The target is 7,8-dihydroneopterin aldolase from Alloprevotella.

Target sequence: MIEIALHQLQFYAFHGCLPQERVVGGDYTVDVHLILPDATTAIEEDDLNGTVNYAGVYEVVREEMEKPSNLLEHVCGRINRRLLTTFPLISAVTLTLTKVNPPIGAACLGASVTITTKREEV

Starting nanobody, numbered sequentially along the chain: EVQLVESGGGLVQAGESLRLSCAASGSIISKNTVGWYRQPPGKQREGVALIYGDGGTAYAESVKGRFAISKANAKNTVYLQMNSLRPEDTAVYYCKVFDGSQQYWGQGTQVTVSS

Co-folded model of the target and the binder:
């Protein structure tokens, strides 16, 4: 079993319901954790087909982040489904999407949603 | 290197139309959010229009119904159609591309609307 992580991917994006969020945008981070149940080919044979390309994972996340949604949960759902359908070796994805300095009327460094999706759920 | 080149600016009279173009090197426009911004004389740069990666659009209130943003992905180009121009639309117009955390600006094109 391999666990692959991309830490603190940084984006500027336009998610949310408020006009300020859709028109001005804001900073976001994404943490991705992937479970690959069988990594024998990557470990034993140094074969790229036995693992997942980090750049390909980033590109899936980037493409979905370019599509604004009202809810961070909806964004996470789209990303997790695409990662599972795009990369057959992944059995589970845990994704944390953080809105930096969220507009809640208080000093707050970030608000986040974490969603785990398993292959059997897609 | 990402390069963004605006064109189509000029001097027009109030009530006339212009179409701005923003051409990019590579394919950076096709799947990224792109915006038009403007800087009026002596004022801060302000957002005008956005087209998101899914094709959805947003506009500043001052230009709704008069301006339209669009993409031609095959040409890697974004357009801003500006109708019913007013003297207060006078500004340098910039295109901007958002790619992940990266933000790329064009050099700008001058639009002057005489009364």
């Amino acid at each position: 079993m391999i666990e692959i992580a991309l830490h603190q991917l940084q984006f500027y994006a336009f998610h949310g319901c408020l006009p300020q969020e859709r028109v001005v945008g804001g900073d976001y981070t994404v943490d991705v954790h992937l479970i690959l149940p069988d990594a024998t080919t990557a470990i034993e044979e140094d074969d790229l087909n036995g693992t997942v390309n980090y750049a390909g994972v980033y590109e899936v996340v980037r493409e979905e982040m370019e599509k604004p949604s009202n809810l961070l949960e909806h964004v996470c759902g789209r990303i997790n489904r695409r990662l599972l359908t795009t990369f057959p070796l992944i059995s589970a994805v845990t994704l944390t999407l953080t809105k930096v300095n969220p507009p809640i009327g208080a000093a707050c460094l970030g608000a986040s949603v974490t969603i785990t999706t398993k292959r059997e759920e897609v | 290197e990402v390069q963004l080149v605006e064109s189509g600016g000029g001097l027009v009279q109030a009530g006339e139309s212009l179409r701005l173009s923003c051409a990019a090197s590579g394919s950076i426009i096709s799947k990224n959010t792109v915006g038009w911004y403007r800087q009026p004389p002596g004022k801060q740069r302000e957002g005008v229009a956005l087209i998101y990666g899914d094709g959805g659009t947003a506009y500043a209130e001052s230009v709704k119904g008069r301006f339209a943003i669009s993409k031609a992905n095959a040409k890697n180009t974004v357009y801003l159609q500006m109708n019913s121009l007013r003297p207060e639309d006078t500004a340098v117009y910039y295109c901007k591309v958002f790619d992940g955390s990266q933000q790329y600006w064009g050099q700008g094109t001058q639009v002057t609307v005489s009364s």

All structures and outcomes here are model predictions rather than experimental results.

## Trial 1: p.Thr33Ser

Is p.Thr33Ser, in the binder's CDR1 loop, predicted to strengthen binding?

Result: No, predicted binding stays about the same, and the starting design is kept. Serine preserves threonine's backbone and side-chain hydrogen bonds to target Glu66 but loses the packing against target Phe14. Threonine's methyl group therefore seems dispensable.

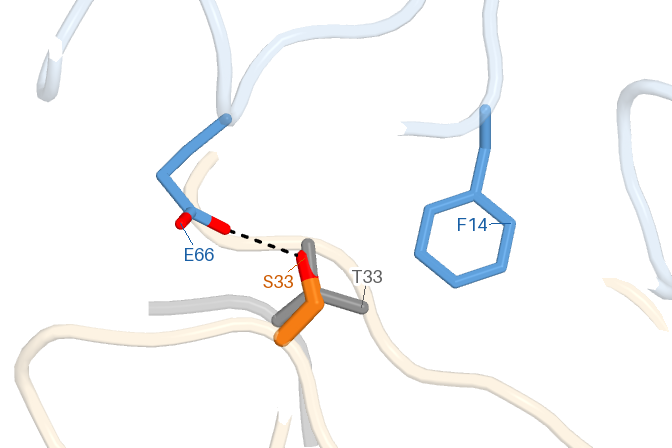
The p.Thr33Ser swap beside target Phe14 and Glu66, with the old side chain gray, the new one orange and target residues blue. Here and below, any dashes link polar atoms that lie close in one sampled model; a bond that most other predictions lack is treated as absent in the text.

## Trial 2: p.Gly53Tyr

Does p.Gly53Tyr, in CDR2, compromise binding?

Result: Yes, predicted binding is compromised, so glycine stays. Tyrosine rests against target Glu66 and Lys67, but glycine's backbone hydrogen bond with Glu66 disappears, as does binder Asp54's contact with Lys67. The ring probably keeps the loop from approaching closely.

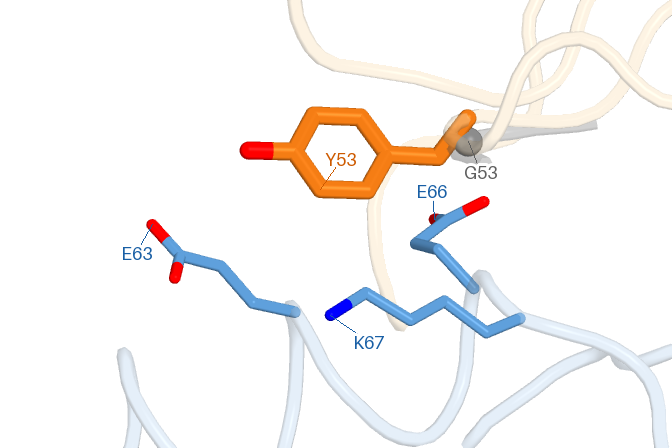
The p.Gly53Tyr swap with target Glu63, Glu66 and Lys67.

## Trial 3: p.Thr33Ala

Would the p.Thr33Ala variant bind less well than the best design so far?

Result: No, it is expected to bind about as well, and threonine is retained. Alanine cannot form a side-chain hydrogen bond to target Glu66, yet it keeps the backbone bond and touches target Phe14. Apparently the hydroxyl is optional too.

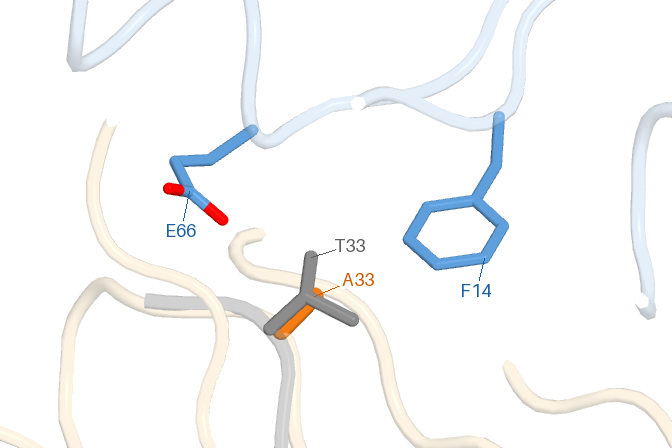
The p.Thr33Ala swap with target Phe14 and Glu66.

## Trial 4: p.Phe98Ser

Where does p.Phe98Ser, in CDR3, stand relative to the best design so far?

Result: Far behind in predicted binding, so it is dropped. Phenylalanine lies against target Tyr12 and Phe14, whereas serine only grazes target Tyr12 and Glu66. Binder Ser101 also lets go of target Gln10. New hydrogen bonds form elsewhere, but they seem a poor substitute for the aromatic packing.

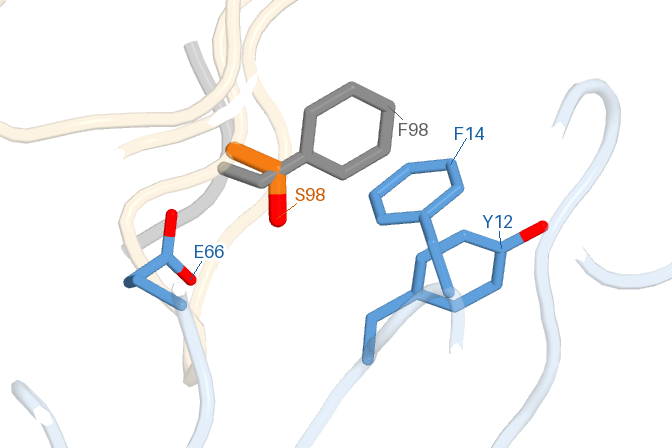
The p.Phe98Ser swap with target Tyr12, Phe14 and Glu66.

## Trial 5: p.Tyr52Asp

Does p.Tyr52Asp, in CDR2, leave affinity intact?

Result: No, predicted affinity drops sharply, and tyrosine stays. Its ring sits against target Phe14 and Pro68 while it hydrogen-bonds to the backbone of target Arg22. The variant cannot be placed reliably, plausibly because a short, charged side chain suits this nonpolar patch poorly.

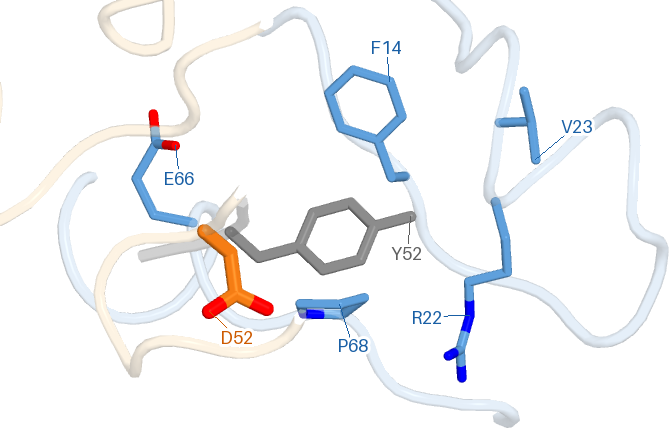
The p.Tyr52Asp variant overlaid on the earlier pose, with target Phe14, Arg22, Val23, Glu66 and Pro68.

## Trial 6: p.Asp54Gln

Does p.Asp54Gln, in CDR2, strengthen binding?

Result: No, modelled binding gets weaker, and the swap is discarded. Aspartate touches target Lys67. Glutamine reaches Glu66 as well, but binder Gly53 loses its backbone hydrogen bond with that residue. Losing this bond, or the negative charge near the lysine, may explain the decline.

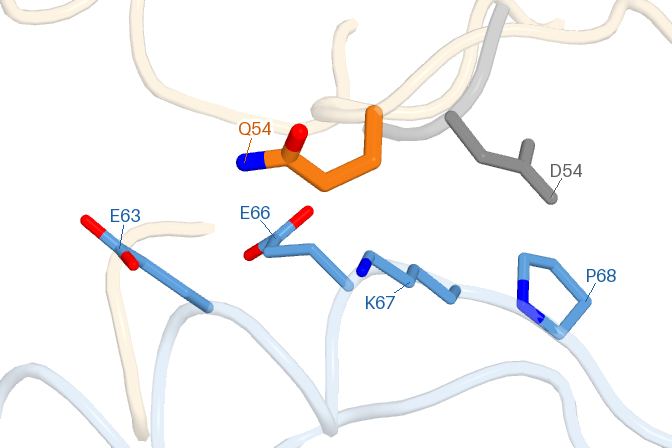
The p.Asp54Gln swap with target Glu63, Glu66, Lys67 and Pro68.

## Trial 7: p.Gln103Glu

Can you tell whether p.Gln103Glu, in CDR3, compromises binding?

Result: Yes, predicted binding suffers badly, so glutamine remains. It only brushes target Tyr12, yet the similarly shaped, negatively charged glutamate leaves the binding arrangement uncertain. So light a contact does not explain so large a loss.

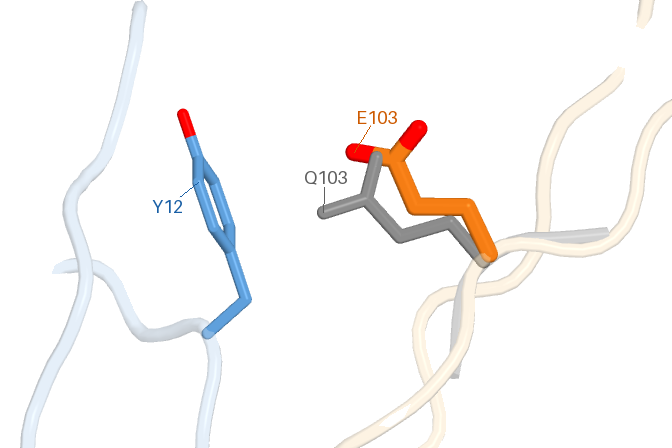
The p.Gln103Glu variant overlaid on the earlier pose, with target Tyr12.

## Trial 8: p.Tyr52Leu

Would the p.Tyr52Leu variant bind less well than the best design so far?

Result: Yes, it is predicted to bind much less well and is set aside. No dependable placement emerges. Leucine is nonpolar, but it lacks tyrosine's flat ring for target Phe14 and Pro68 and its hydroxyl for the target Arg22 backbone. Hydrophobicity alone appears insufficient.

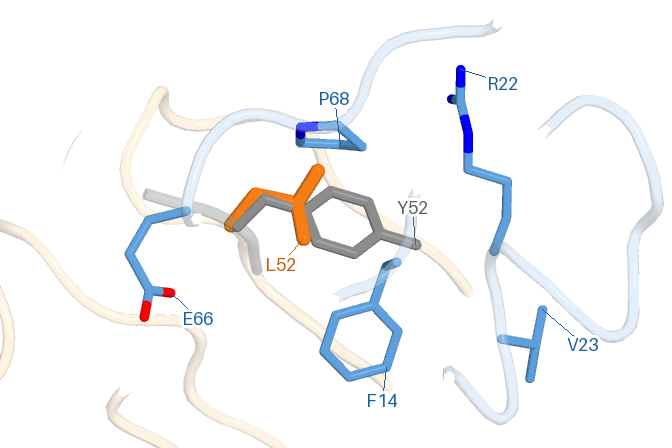
The p.Tyr52Leu variant overlaid on the earlier pose, with target Phe14, Arg22, Val23, Glu66 and Pro68.

## Trial 9: p.Gln103Phe

Where does p.Gln103Phe stand against the best design so far?

Result: Far behind in computed binding, so glutamine stays again. A ring might in principle improve on glutamine's faint contact with target Tyr12, but the variant's position on the target is unresolved. Charge cannot account for both losses here, and the contacts offer no explanation.

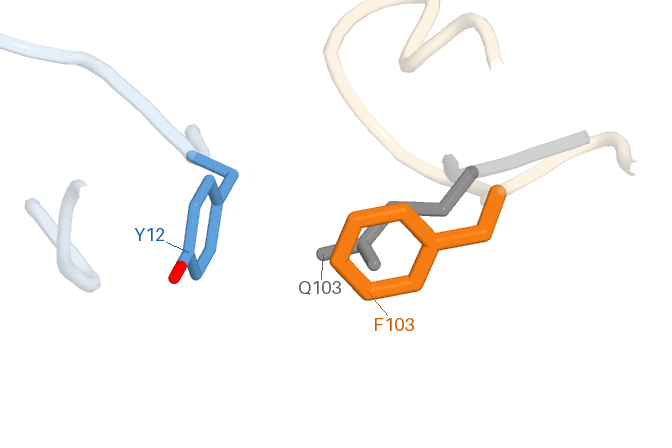
The p.Gln103Phe variant overlaid on the earlier pose, with target Tyr12.

## Trial 10: p.Gly100Leu

Does p.Gly100Leu, in CDR3, leave affinity intact?

Result: No, predicted affinity falls, and glycine is kept. Leucine preserves the backbone hydrogen bond with target Tyr12 and adds packing against target Phe11, Tyr58 and Arg62. However, binder Asn32 and Ser101 lose their hydrogen bonds to target Arg62 and Gln10, respectively. The added bulk may displace its neighbors.

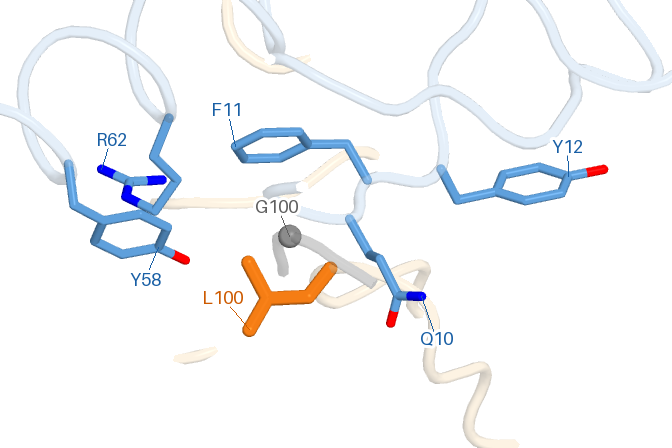
The p.Gly100Leu swap with target Gln10, Phe11, Tyr12, Tyr58 and Arg62.

## Trial 11: p.Leu50Lys

Does p.Leu50Lys, in CDR2, strengthen binding?

Result: No, binding is predicted to weaken greatly, so leucine remains. It nestles against target Phe14 and Val23, while the lysine variant has no trustworthy pose. Burying a charge against these nonpolar side chains is likely costly.

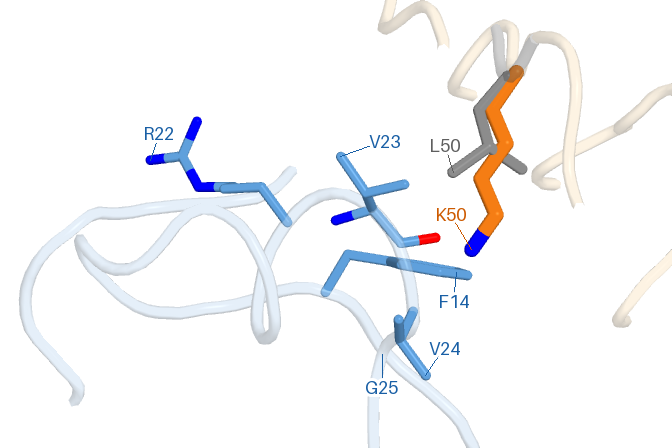
The p.Leu50Lys variant overlaid on the earlier pose, with target Phe14, Arg22, Val23, Val24 and Gly25.

## Trial 12: p.Tyr52Lys

Does p.Tyr52Lys compromise binding?

Result: Yes, predicted binding is severely compromised, and the swap is dropped. Lysine is long and can donate hydrogen bonds, yet the complex cannot be modelled with confidence. Like aspartate and leucine, it lacks the aromatic ring that probably fits target Phe14 and Pro68.

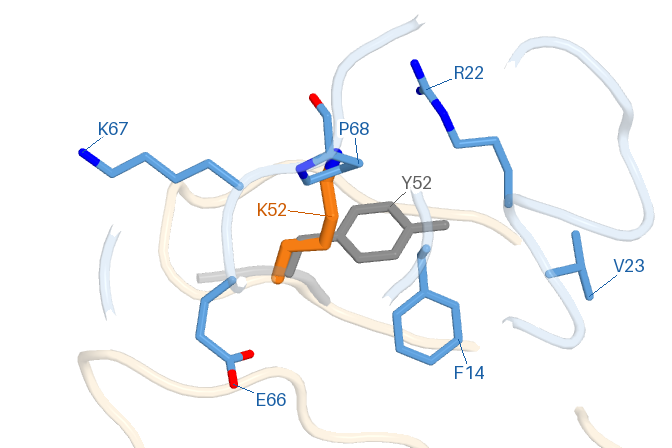
The p.Tyr52Lys variant overlaid on the earlier pose, with target Phe14, Arg22, Val23, Glu66, Lys67 and Pro68.

## Trial 13: p.Asp99Tyr

Would the p.Asp99Tyr variant, altered in CDR3, bind less well than the best design so far?

Result: No, it is predicted to bind better and becomes the best design so far. Aspartate forms a salt bridge with target Arg62. Tyrosine instead lies against that arginine and hydrogen-bonds to target Glu59. Arginine pairs well with aromatic rings, and removing a negative charge beside this glutamate-rich helix may also help.

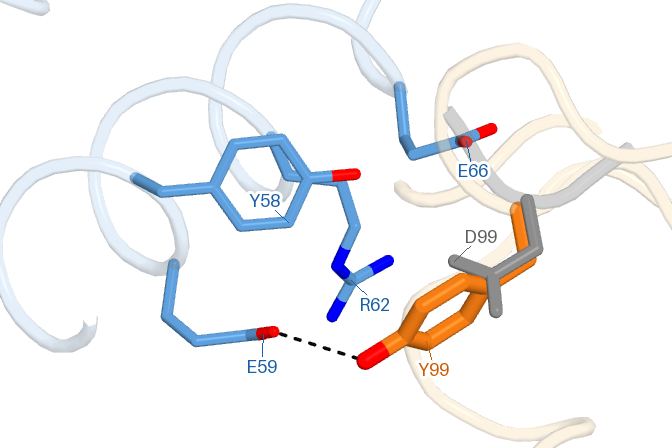
The p.Asp99Tyr swap with target Tyr58, Glu59, Arg62 and Glu66.

## Trial 14: p.Thr33Phe

Where does p.Thr33Phe stand relative to the design carrying Tyr99?

Result: Far behind in predicted binding, so threonine stays. Phenylalanine touches target Ala13, Phe14 and Glu66 and keeps the backbone hydrogen bond to Glu66, though not the side-chain one. Alanine gives up that same bond at no apparent cost, so crowding is the likelier cause.

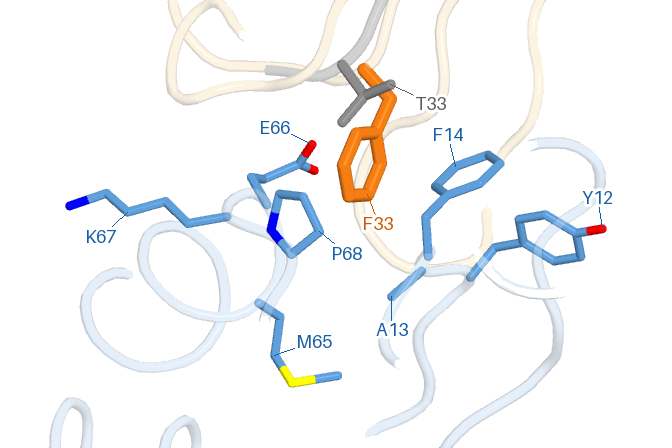
The p.Thr33Phe swap with target Tyr12, Ala13, Phe14, Met65, Glu66, Lys67 and Pro68.

## Trial 15: p.Gln103Glu

With binder Tyr99 in place, does p.Gln103Glu leave affinity intact?

Result: No, computed affinity again drops steeply, and glutamine is retained. Its light touch on target Tyr12 gives way to no consistent target contact. The sensitivity thus holds in both backgrounds, though its cause remains unclear.

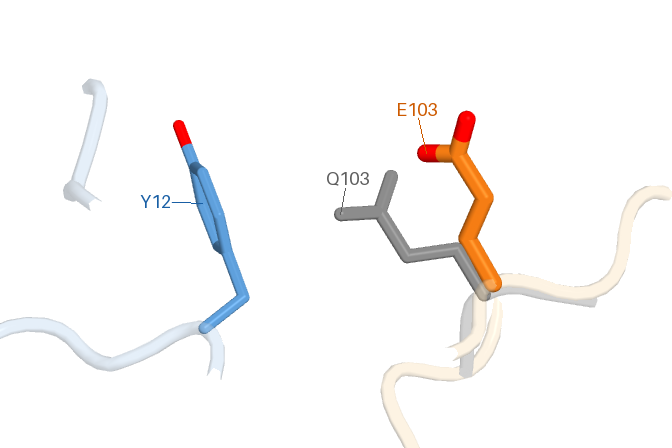
The p.Gln103Glu swap with target Tyr12.

## Trial 16: p.Asn32Ser

Does p.Asn32Ser, in CDR1, strengthen binding?

Result: Yes, it strengthens predicted binding and joins Tyr99 in the best design so far. Asparagine hydrogen-bonds to target Arg62, while serine only skims target Arg62 and Glu66. The backbones of binder Lys31 and Gly100 gain hydrogen bonds to Arg62 and Glu66, respectively, although binder Tyr99 and Ser101 lose theirs to target Glu59 and Gln10. The smaller side chain may let the loops settle more snugly against the helix.

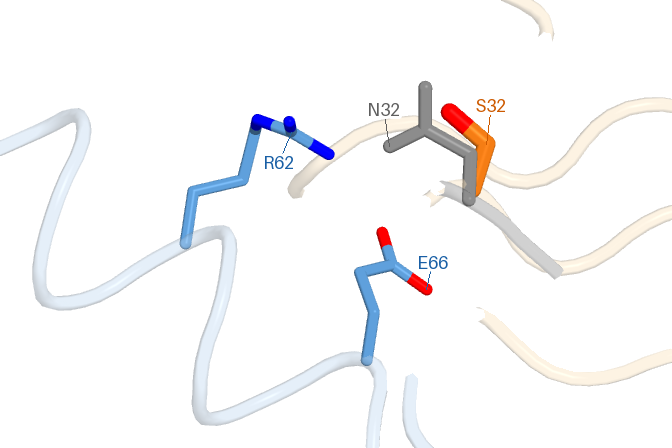
The p.Asn32Ser swap with target Arg62 and Glu66.

## Trial 17: p.Lys31Asn

Can you tell whether p.Lys31Asn, in CDR1, compromises binding?

Result: No, predicted binding is intact, but with no gain, lysine stays. Asparagine keeps the backbone hydrogen bond to target Arg62 and gives up the packing and salt bridge with target Glu63. It also removes a positive charge near target Arg82, so the effects may cancel.

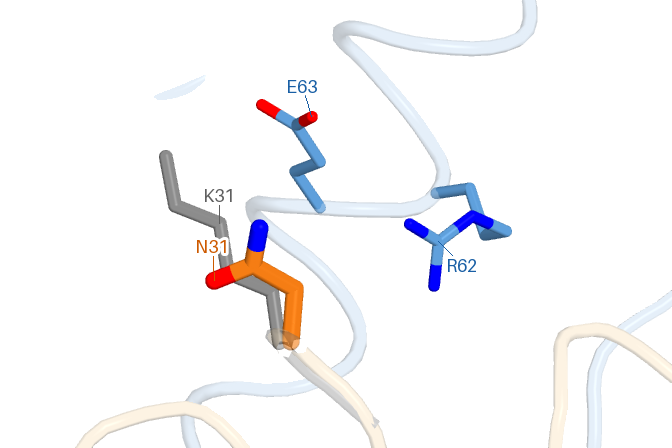
The p.Lys31Asn swap with target Arg62 and Glu63.

## Trial 18: p.Gly100Pro

Would the p.Gly100Pro variant bind less well than the best design so far?

Result: Yes, it is expected to bind less well, so glycine remains. Proline contacts target Phe11 and Arg62 but forfeits glycine's backbone hydrogen bonds with target Tyr12 and Glu66. Binder Lys31 also loses its bond to Arg62, although binder Ser32 gains one. Proline is rigid and has no backbone NH, and leucine's setback suggests that added bulk is itself a problem here.

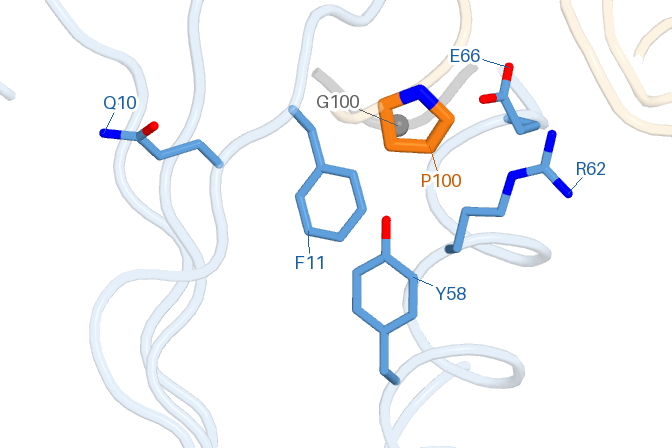
The p.Gly100Pro swap with target Gln10, Phe11, Tyr58, Arg62 and Glu66.

## The final design

The best design overall carries p.Asn32Ser and p.Asp99Tyr. It has a confidently modelled interface and is predicted to bind better than the starting nanobody.

Final sequence: EVQLVESGGGLVQAGESLRLSCAASGSIISKSTVGWYRQPPGKQREGVALIYGDGGTAYAESVKGRFAISKANAKNTVYLQMNSLRPEDTAVYYCKVFYGSQQYWGQGTQVTVSS

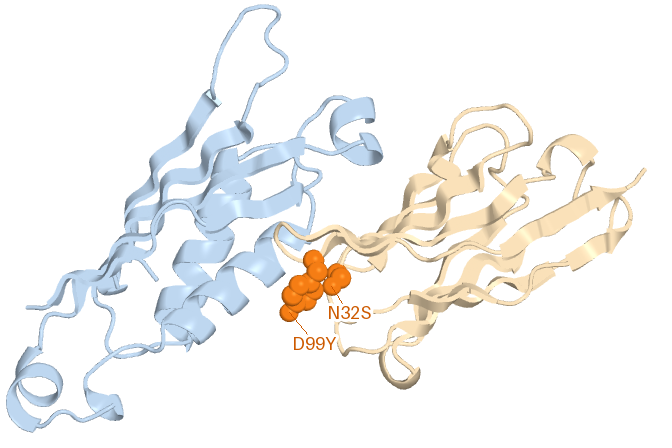
The final complex, with the target pale blue, the binder pale orange and the side chains that differ from the start as orange spheres.

## What this target wants

The predictions favor a nonpolar core around target Phe14, supplied by binder Leu50, Tyr52 and Phe98, which also reach target Val23, Pro68 and Tyr12, respectively. Position 50 appears to need a hydrophobic side chain, and positions 52 and 98 aromatic ones.

Along the target helix bearing Arg62 and Glu66, they favor tyrosine over aspartate at binder position 99 and small residues that let the backbone form hydrogen bonds: serine at 32, threonine, serine or alanine at 33, and glycine at 53 and 100. Binder position 31 accepts lysine or asparagine, while Asp54 and Gln103 are best left alone.

They disfavor charge at binder positions 50 and 52, a small polar residue at 98, and bulk at 33, 53 or 100, even when that bulk adds contacts.